The target is a phage ABA sandwich domain-containing protein from Bacillaceae, or possibly one domain of it.

Target sequence: MDKTEIIARRILGWKLNRWDRWYDPETKQFISVADFQPAHRLEHALMIVNRLKQTGYDYKVIENHHVCFNGICASGASLAEAITEAAYAIADNSQVADGWL

Starting nanobody, numbered sequentially along the chain: QVQLVESGGGVVQAGGSLRLSCAASGSPLSSYNNAWYRQAPGNVRRLVAAILRDDGAKNYEDSVRGRFTISRDNAENTVSLQMNSLKPEDTAIYYCNVVGNFWASRGDEESWGQGTQVTVSS

Modelled complex:
């Protein structure tokens, strides 16, 4: 399971169906697996930031490509990559079960 | 229901400056994560700058960092984008919207304004 999938399931609460589409229970929208690219699109990375802030994390950008959620920090070649890496570190240590439709 | 109107676009030479404005009605902009997006011909709409509701944190796409500044005026209920050191690559239609709601508004004209054209000539 790749980083993007782990983040979608454990941070965003999305569920995967058998046609390779994410389901977001909050908006009731389907998103193709290929369309969610948080490491490459800042708008997708900022959705992750918004969700983490709603759950109580403090978001800080220390330098252009160095971000922290509380004490969990990461860097990347871009801001979007840095956010994705930090979010992955949170999601990888999560005990949230993977959701399926 | 927030209604958003973009303005301030135009034609400018490379190295020039423009200030875009987004006026909102229906709800306070401070209740949302506000953002500017742009769409160049043949490309998808992409976020270039965001200002977050809680702490006012500003986030920029790498290609505009240091040149663009997003700001919010709560009294006027506006979000602005100051664009300095403009390059031909900045040529696009610029839109304002919220962060994280673009999936629901995809293909839905109610969620996006008409945008404002920015053209940067060499």
């Amino acid at each position: 399971m790749d980083k993007t999938e782990i983040i979608a399931r454990r941070i965003l609460g999305w569920k995967l169906n058998r046609w390779d589409r994410w389901y977001d229970p909050e908006t009731k929208q389907f998103i193709s697996v290929a369309d969610f690219q948080p490491a490459h699109r800042l708008e997708h990375a900022l959705m992750i930031v918004n969700r983490l802030k709603q759950t109580g994390y403090d978001y800080k950008v220390i330098e252009n490509h160095h971000v922290c959620f509380n004490g969990i920090c990461a860097s990347g070649a871009s801001l979007a990559e840095a956010i994705t890496e930090a979010a992955y570190a949170i999601a990888d240590n999560s005990q949230v079960a993977d959701g399926w439709l | 229901q927030v209604q958003l109107v973009e303005s301030g676009g135009g034609v400018v030479q490379a190295g020039g400056s423009l200030r875009l404005s987004c006026a909102a009605s229906g709800s306070p902009l401070s209740s949302y994560n506000n953002a500017w997006y742009r769409q160049a011909p043949g490309n998808v709409r992409r976020l270039v700058a965001a200002i977050l509701r809680d702490d006012g944190a500003k986030n920029y796409e790498d290609s505009v960092r240091g040149r663009f500044t997003i700001s919010r005026d709560n009294a006027e209920n506006t979000v602005s984008l100051q664009m300095n050191s403009l390059k031909p690559e900045d040529t696009a239609i610029y839109y304002c919207n919220v962060v994280g709601n673009f999936w629901a508004s995809r293909g839905d004209e109610e969620s996006w304004g008409q945008g404002t054209q920015v053209t940067v000539s060499s």

Every structure and outcome here is a computed prediction, untested by experiment.

The W103Y variant, modelled in complex with the target, is seemingly a stronger binder and becomes the incumbent. In CDR3, Trp103 lies against the target's Ile31, His44 and Met47, whereas tyrosine only grazes Gln29. The benefit may be indirect: the binder's Phe102 now reaches target Phe36, and its Tyr37 meets target Glu43.

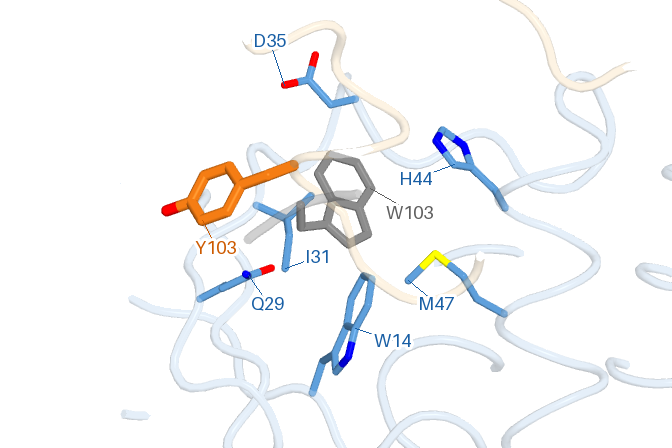
W103Y near target Gln29, Ile31, His44 and Met47, with the old side chain gray, the new one orange and target residues blue. In every panel, a dashed line is a polar contact in that particular model; the discussion ignores those that don't recur across predictions.

The likely effect of F102Q is that binding gets much weaker. Phe102 nestles among the target's Ile31, Asp35, Phe36, His44 and Met47, and with glutamine the binder has no reliable placement. A polar amide is probably a poor substitute for a ring on this largely hydrophobic patch.

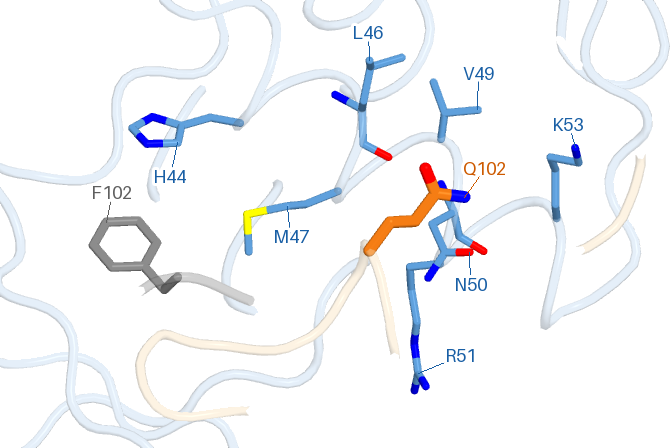
F102Q laid onto the incumbent's pose, near target His44, Met47 and Asn50.

With L52G in place, the binder is predicted to fall far short of the incumbent. Leu52, in CDR2, rests against target Lys53, whose long side chain offers a nonpolar surface. Glycine removes that support and may loosen the loop, and no dependable pose emerges.

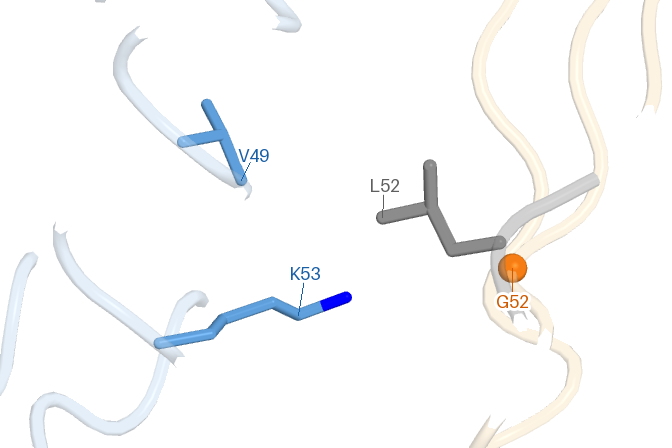
L52G beside target Val49 and Lys53.

The N33D/N101D/Y103S variant is modelled as a far weaker binder. Asn33, in CDR1, hydrogen-bonds to target Asn50, while Asn101 and Tyr103 brush target Gln29. The new complex is too uncertain to interpret. Two added negative charges near an acidic stretch of the target could be responsible, but the mutations cannot be separated.

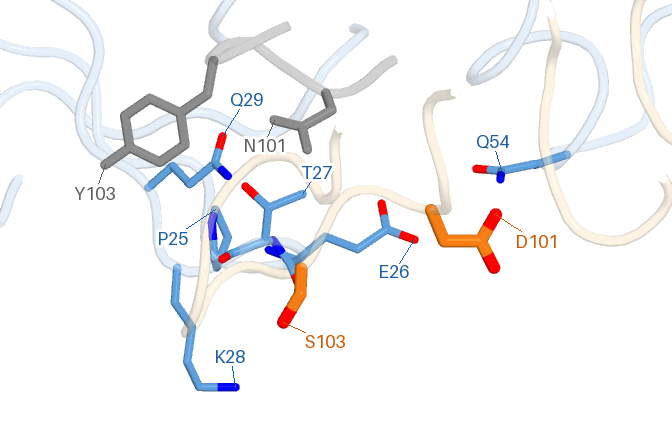
Y103S and N101D laid onto the incumbent's pose, near target Glu26, Thr27 and Gln29.

N59D is expected to weaken binding sharply. The binder's Asn59, in CDR2, sits against target Leu46 and Tyr59 and hydrogen-bonds to that tyrosine. Aspartate is nearly the same shape, yet leaves the pose unresolved. Presumably the site dislikes a buried charge, or needs the amide as a hydrogen-bond donor.

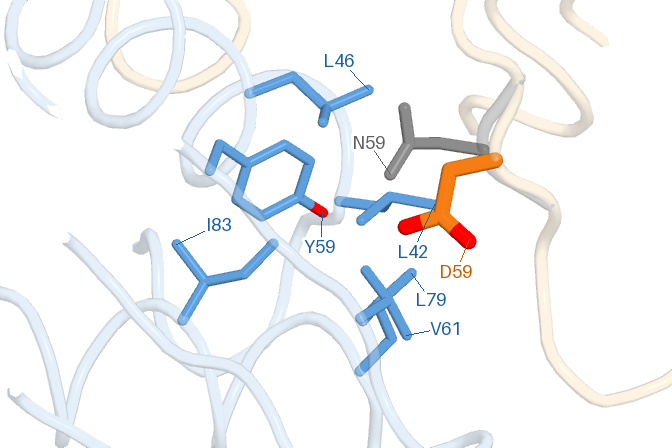
N59D laid onto the incumbent's pose, near target Leu46, Tyr59 and Leu79.

With S105N in place, the modelled binder roughly matches the incumbent, so the mutation is not kept. Neither side chain at this CDR3 position touches the target consistently. The binder's Tyr37 loses its contact with target Glu43 at no evident cost.

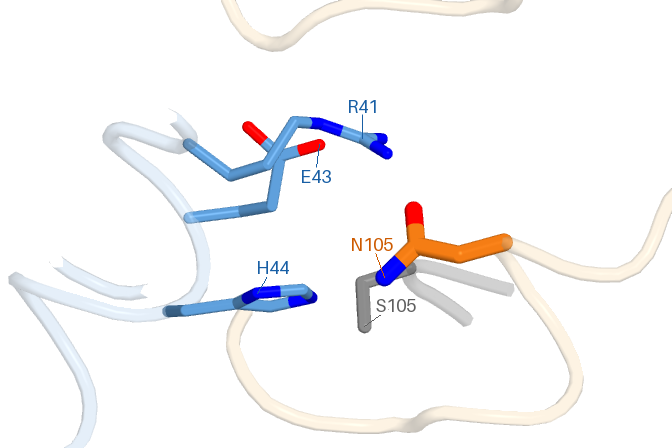
S105N with target Arg41, Glu43 and His44.

The A50R variant is predicted to be a much weaker binder. Ala50, in CDR2, just reaches target Leu46, and arginine leaves no credible docking. A long, charged side chain probably cannot fit so close to this hydrophobic part of the helix.

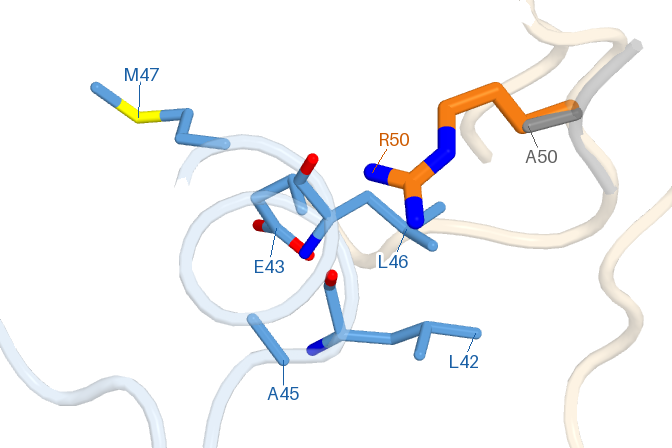
A50R laid onto the incumbent's pose, near target Leu42, Glu43 and Leu46.

The likely effect of D55G/G100L/N101T is that binding gets weaker. Glycine forfeits Asp55's salt bridge to target Lys53. Leu100 makes a backbone hydrogen bond to target Asn50, and Thr101 only skims that residue and Met47. The pose shifts, adding CDR2 contacts but breaking the hydrogen bonds from binder Asn33 to target Asn50 and from binder Arg45 to target Arg41. The gains apparently fail to cover the losses.

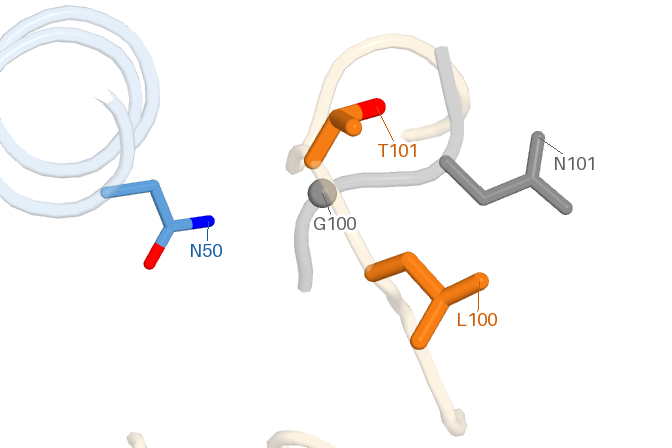
G100L and N101T near target Asn50, with the old binder laid onto the new pose.

With Y103D in place, the binder is expected to underperform the incumbent badly, and its position becomes uncertain. Tyr103's faint contact with target Gln29 does not explain so large a drop. Aspartate may be repelled by nearby acidic residues, or the loop may need an aromatic ring here.

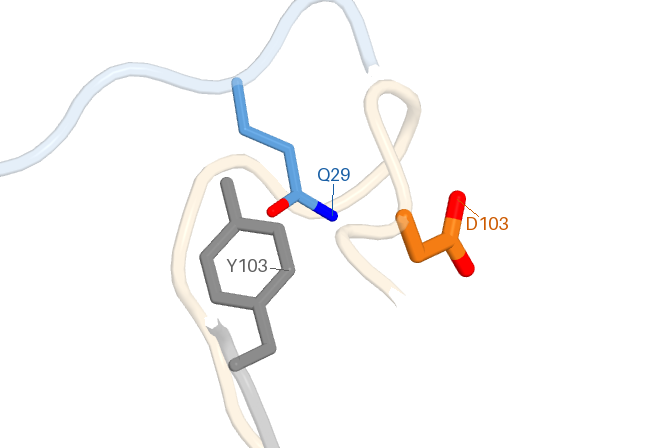
Y103D laid onto the incumbent's pose, beside target Gln29.

The L52Y variant is modelled as a far weaker binder, with no trustworthy pose. Tyrosine is bulkier and more rigid than the leucine that leans on target Lys53. Taken with the glycine result, this suggests a space suited to a medium-sized aliphatic side chain.

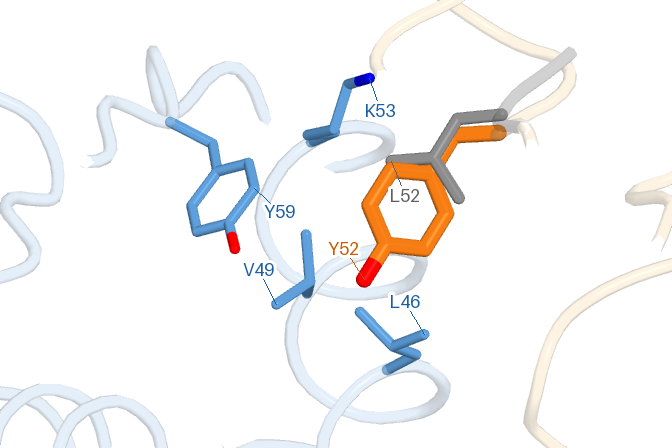
L52Y laid onto the incumbent's pose, near target Val49, Lys53 and Tyr59.

N33I/V99I/Y103T is predicted to weaken binding. Ile33 touches target Asn50 but cannot hydrogen-bond to it as asparagine does. In CDR3, position 99 moves from target Leu46 to Glu43, and Thr103 still only grazes Gln29. Despite new contacts with target Leu79 and Thr27, binder Leu47 loses a backbone hydrogen bond to Glu43 and binder Asn59 stops packing against target Tyr59. The lost hydrogen bonds are plausible causes, though no one mutation can be blamed.

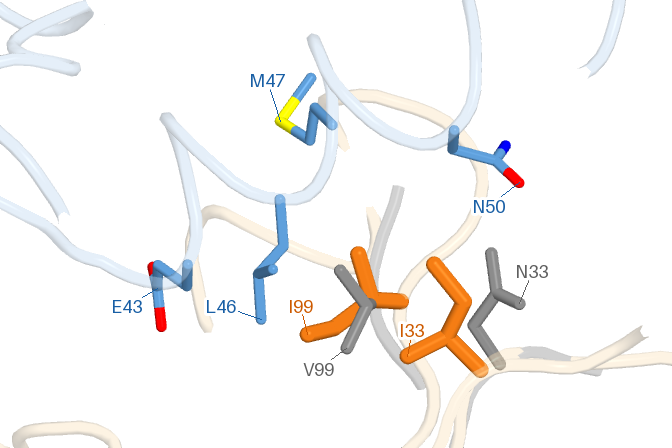
V99I and N33I near target Glu43, Leu46 and Asn50.

With A57I in place, the binder is predicted to outbind the incumbent, and it takes over that role. Ala57, in CDR2, makes no lasting contact, but isoleucine reaches target Tyr59, and binder Asn59 gains target Leu79. The larger branched side chain likely helps by covering exposed aromatic surface.

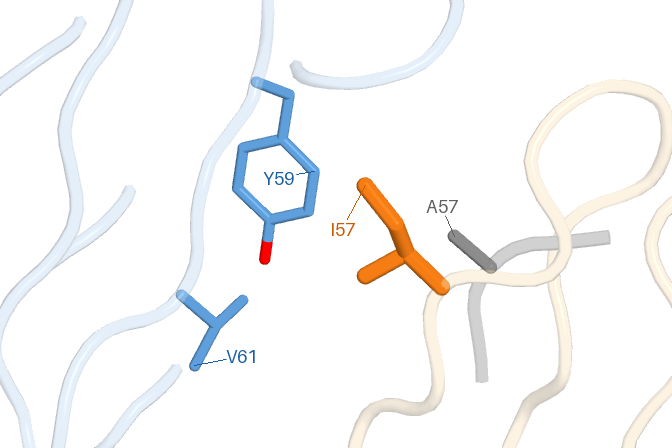
A57I beside target Tyr59 and Val61.

The R106K variant is modelled as much the same in binding strength and is not adopted. Arg106, in CDR3, forms a salt bridge with target Asp35, while lysine finds no regular partner, and binder Phe102 loses target Phe36. That salt bridge seems to contribute little.

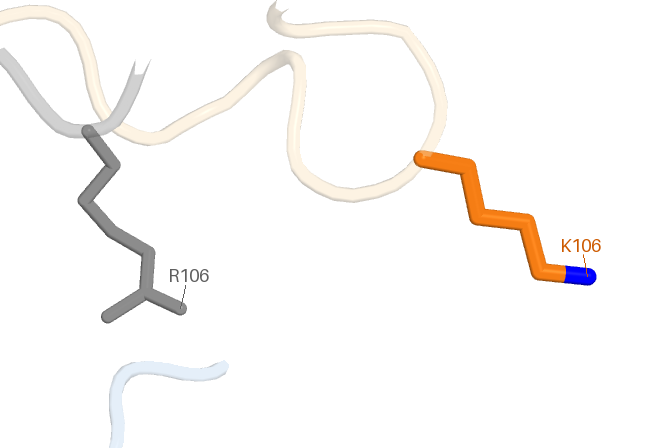
R106K, with the old binder laid onto the new pose and no target residue close enough to draw.

The likely effect of N59L/F102V/R106F is that binding gets much weaker. Leu59 keeps contact with target Leu46 and Tyr59 but loses the hydrogen bond and the reach to Leu79. Val102 barely meets target Met47, while Phe106 gives up the salt bridge and occupies the patch Phe102 has left. That patch evidently attracts rings, but refilling it does not make up for the combined changes.

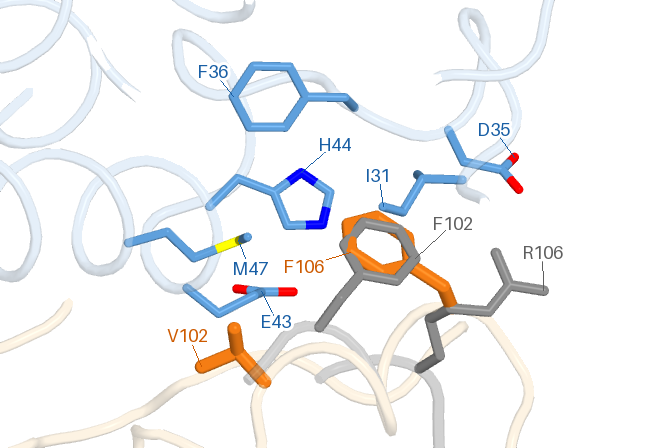
F102V and R106F near target Ile31, Asp35, Phe36, His44 and Met47.

With V99F/Y103W/S105H in place, the binder is expected to outbind the incumbent, and all three mutations are carried forward. Phe99 lies on target Leu46 as valine did, and His105 stays clear of the target. Where Tyr103 touches only Gln29, the restored tryptophan contacts the target's Trp14, Gln29, Ile31, Phe36, His44 and Met47 and adds a backbone hydrogen bond to Gln29. Since replacing this same tryptophan was favorable earlier, its value probably depends on its neighbors, and no single mutation can take the credit.

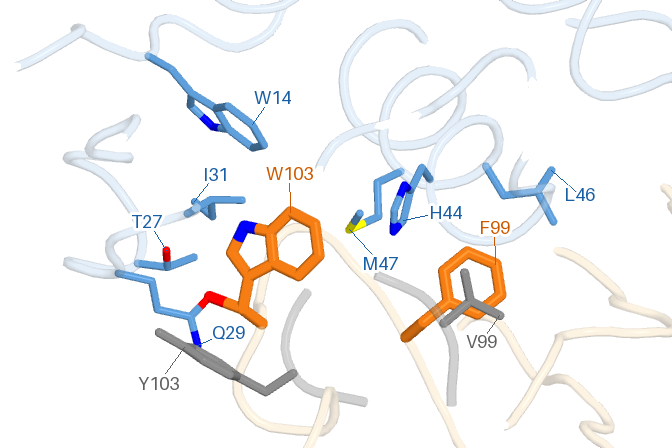
Y103W and V99F near target Trp14, Gln29, Ile31, His44, Leu46 and Met47.

The N33Q/N101E/W103Q variant is predicted to be a far weaker binder. Gln33 preserves the hydrogen bond to target Asn50. However, Asn101 by now hydrogen-bonds to the target's Glu26, Asn50 and Gln54, and glutamate trades these for contact with Thr27 and an approach to the like-charged Asp24. Gln103 merely brushes target Gln29, abandoning the hydrophobic patch. Either loss could explain the drop.

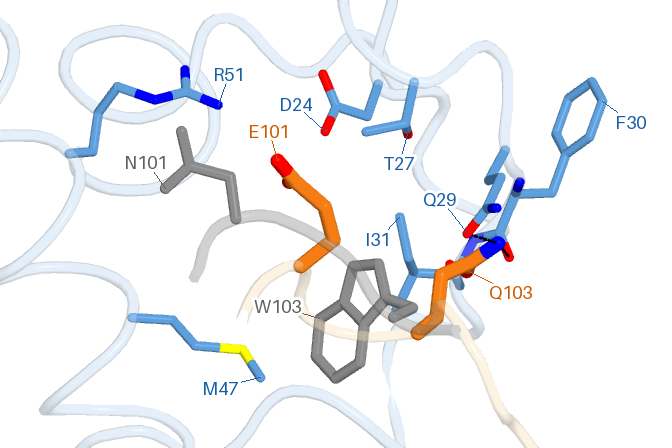
W103Q and N101E near target Asp24, Thr27, Gln29, Ile31 and Met47.

R53K/I57Y/N59D is expected to weaken binding greatly, and the complex cannot be placed with confidence. The binder's Arg53 hardly touches target Lys53, but Ile57 and Asn59 both engage target Tyr59. N59D was very damaging alone and may suffice to account for this.

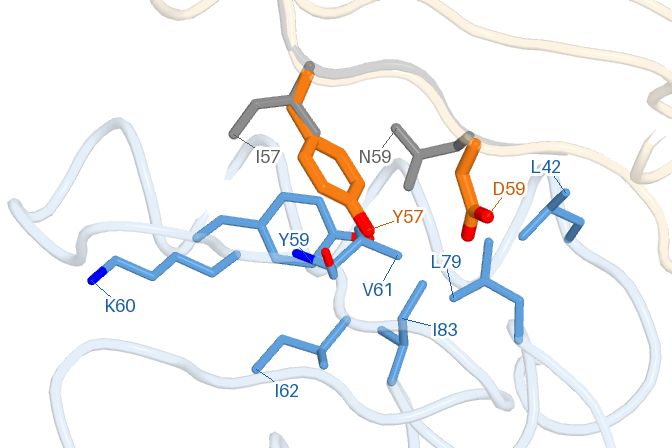
N59D and I57Y laid onto the incumbent's pose, near target Tyr59, Val61 and Leu79.

With I57Y/N59I/R106N in place, the modelled binder falls well below the incumbent and has no convincing pose. Arg106 now only skirts target Ile31 and Asp35, so the CDR2 mutations are likelier causes. Ile59 cannot make a side-chain hydrogen bond to target Tyr59, and Tyr57 may crowd it.

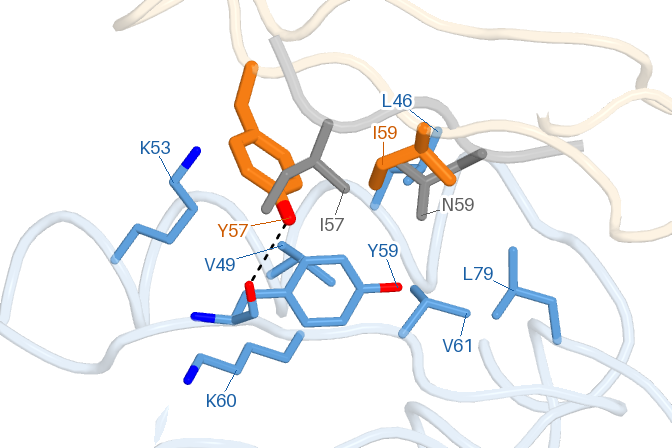
N59I and I57Y near target Leu46, Tyr59, Val61 and Leu79.

The R53T/I57T/N59L variant is predicted to be a much weaker binder, again without a settled pose. Beyond changing the peripheral Arg53, it offers target Tyr59 a smaller, more polar neighbor at position 57 and removes the amide at position 59. Both plausibly hurt, though neither is isolated.

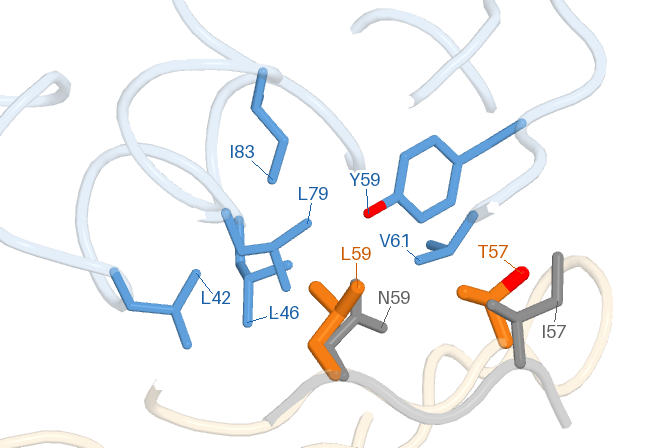
N59L and I57T laid onto the incumbent's pose, near target Leu46, Tyr59 and Leu79.

The best design overall carries A57I/V99F/S105H, with position 103 back at tryptophan. It is predicted to bind far better than the starting nanobody, through a confidently modelled interface.

Final sequence: QVQLVESGGGVVQAGGSLRLSCAASGSPLSSYNNAWYRQAPGNVRRLVAAILRDDGIKNYEDSVRGRFTISRDNAENTVSLQMNSLKPEDTAIYYCNVFGNFWAHRGDEESWGQGTQVTVSS

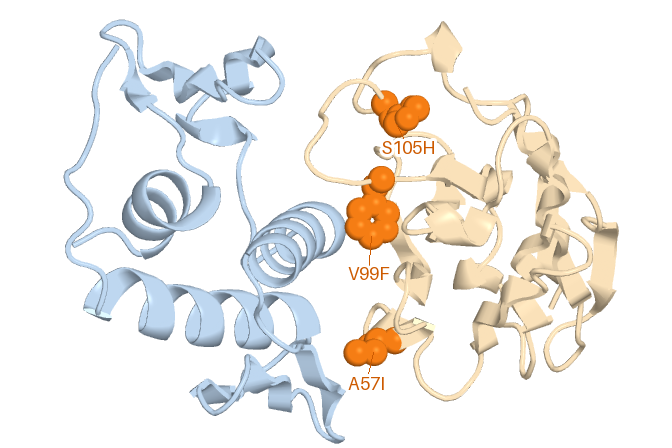
The final complex, with the target pale blue, the binder pale orange and side chains that differ from the start as orange spheres.

The predictions favor a binder that covers two largely hydrophobic areas of this target. Around target Leu46 and Tyr59, they prefer leucine at binder position 52, isoleucine at 57, a neutral hydrogen-bonding asparagine at 59 and a small residue at 50. Phe99 and the framework's Leu47 add nonpolar cover on the helix. Around target Ile31, Phe36, His44 and Met47, they prefer a CDR3 ring, supplied by Phe102 earlier and chiefly by Trp103 in the final design.

Polar contacts complete the modelled interface: binder Asn33 with target Asn50, Asn101 with Glu26, Asn50 and Gln54, Asp55 with Lys53, and Asp62 with His65, though none is tested alone. Positions 105 and 106 tolerate conservative changes. The predictions disfavor negative charge at binder positions 59 and 103, and probably 101, as well as arginine at 50, glycine or tyrosine at 52, and loss of the ring at 102.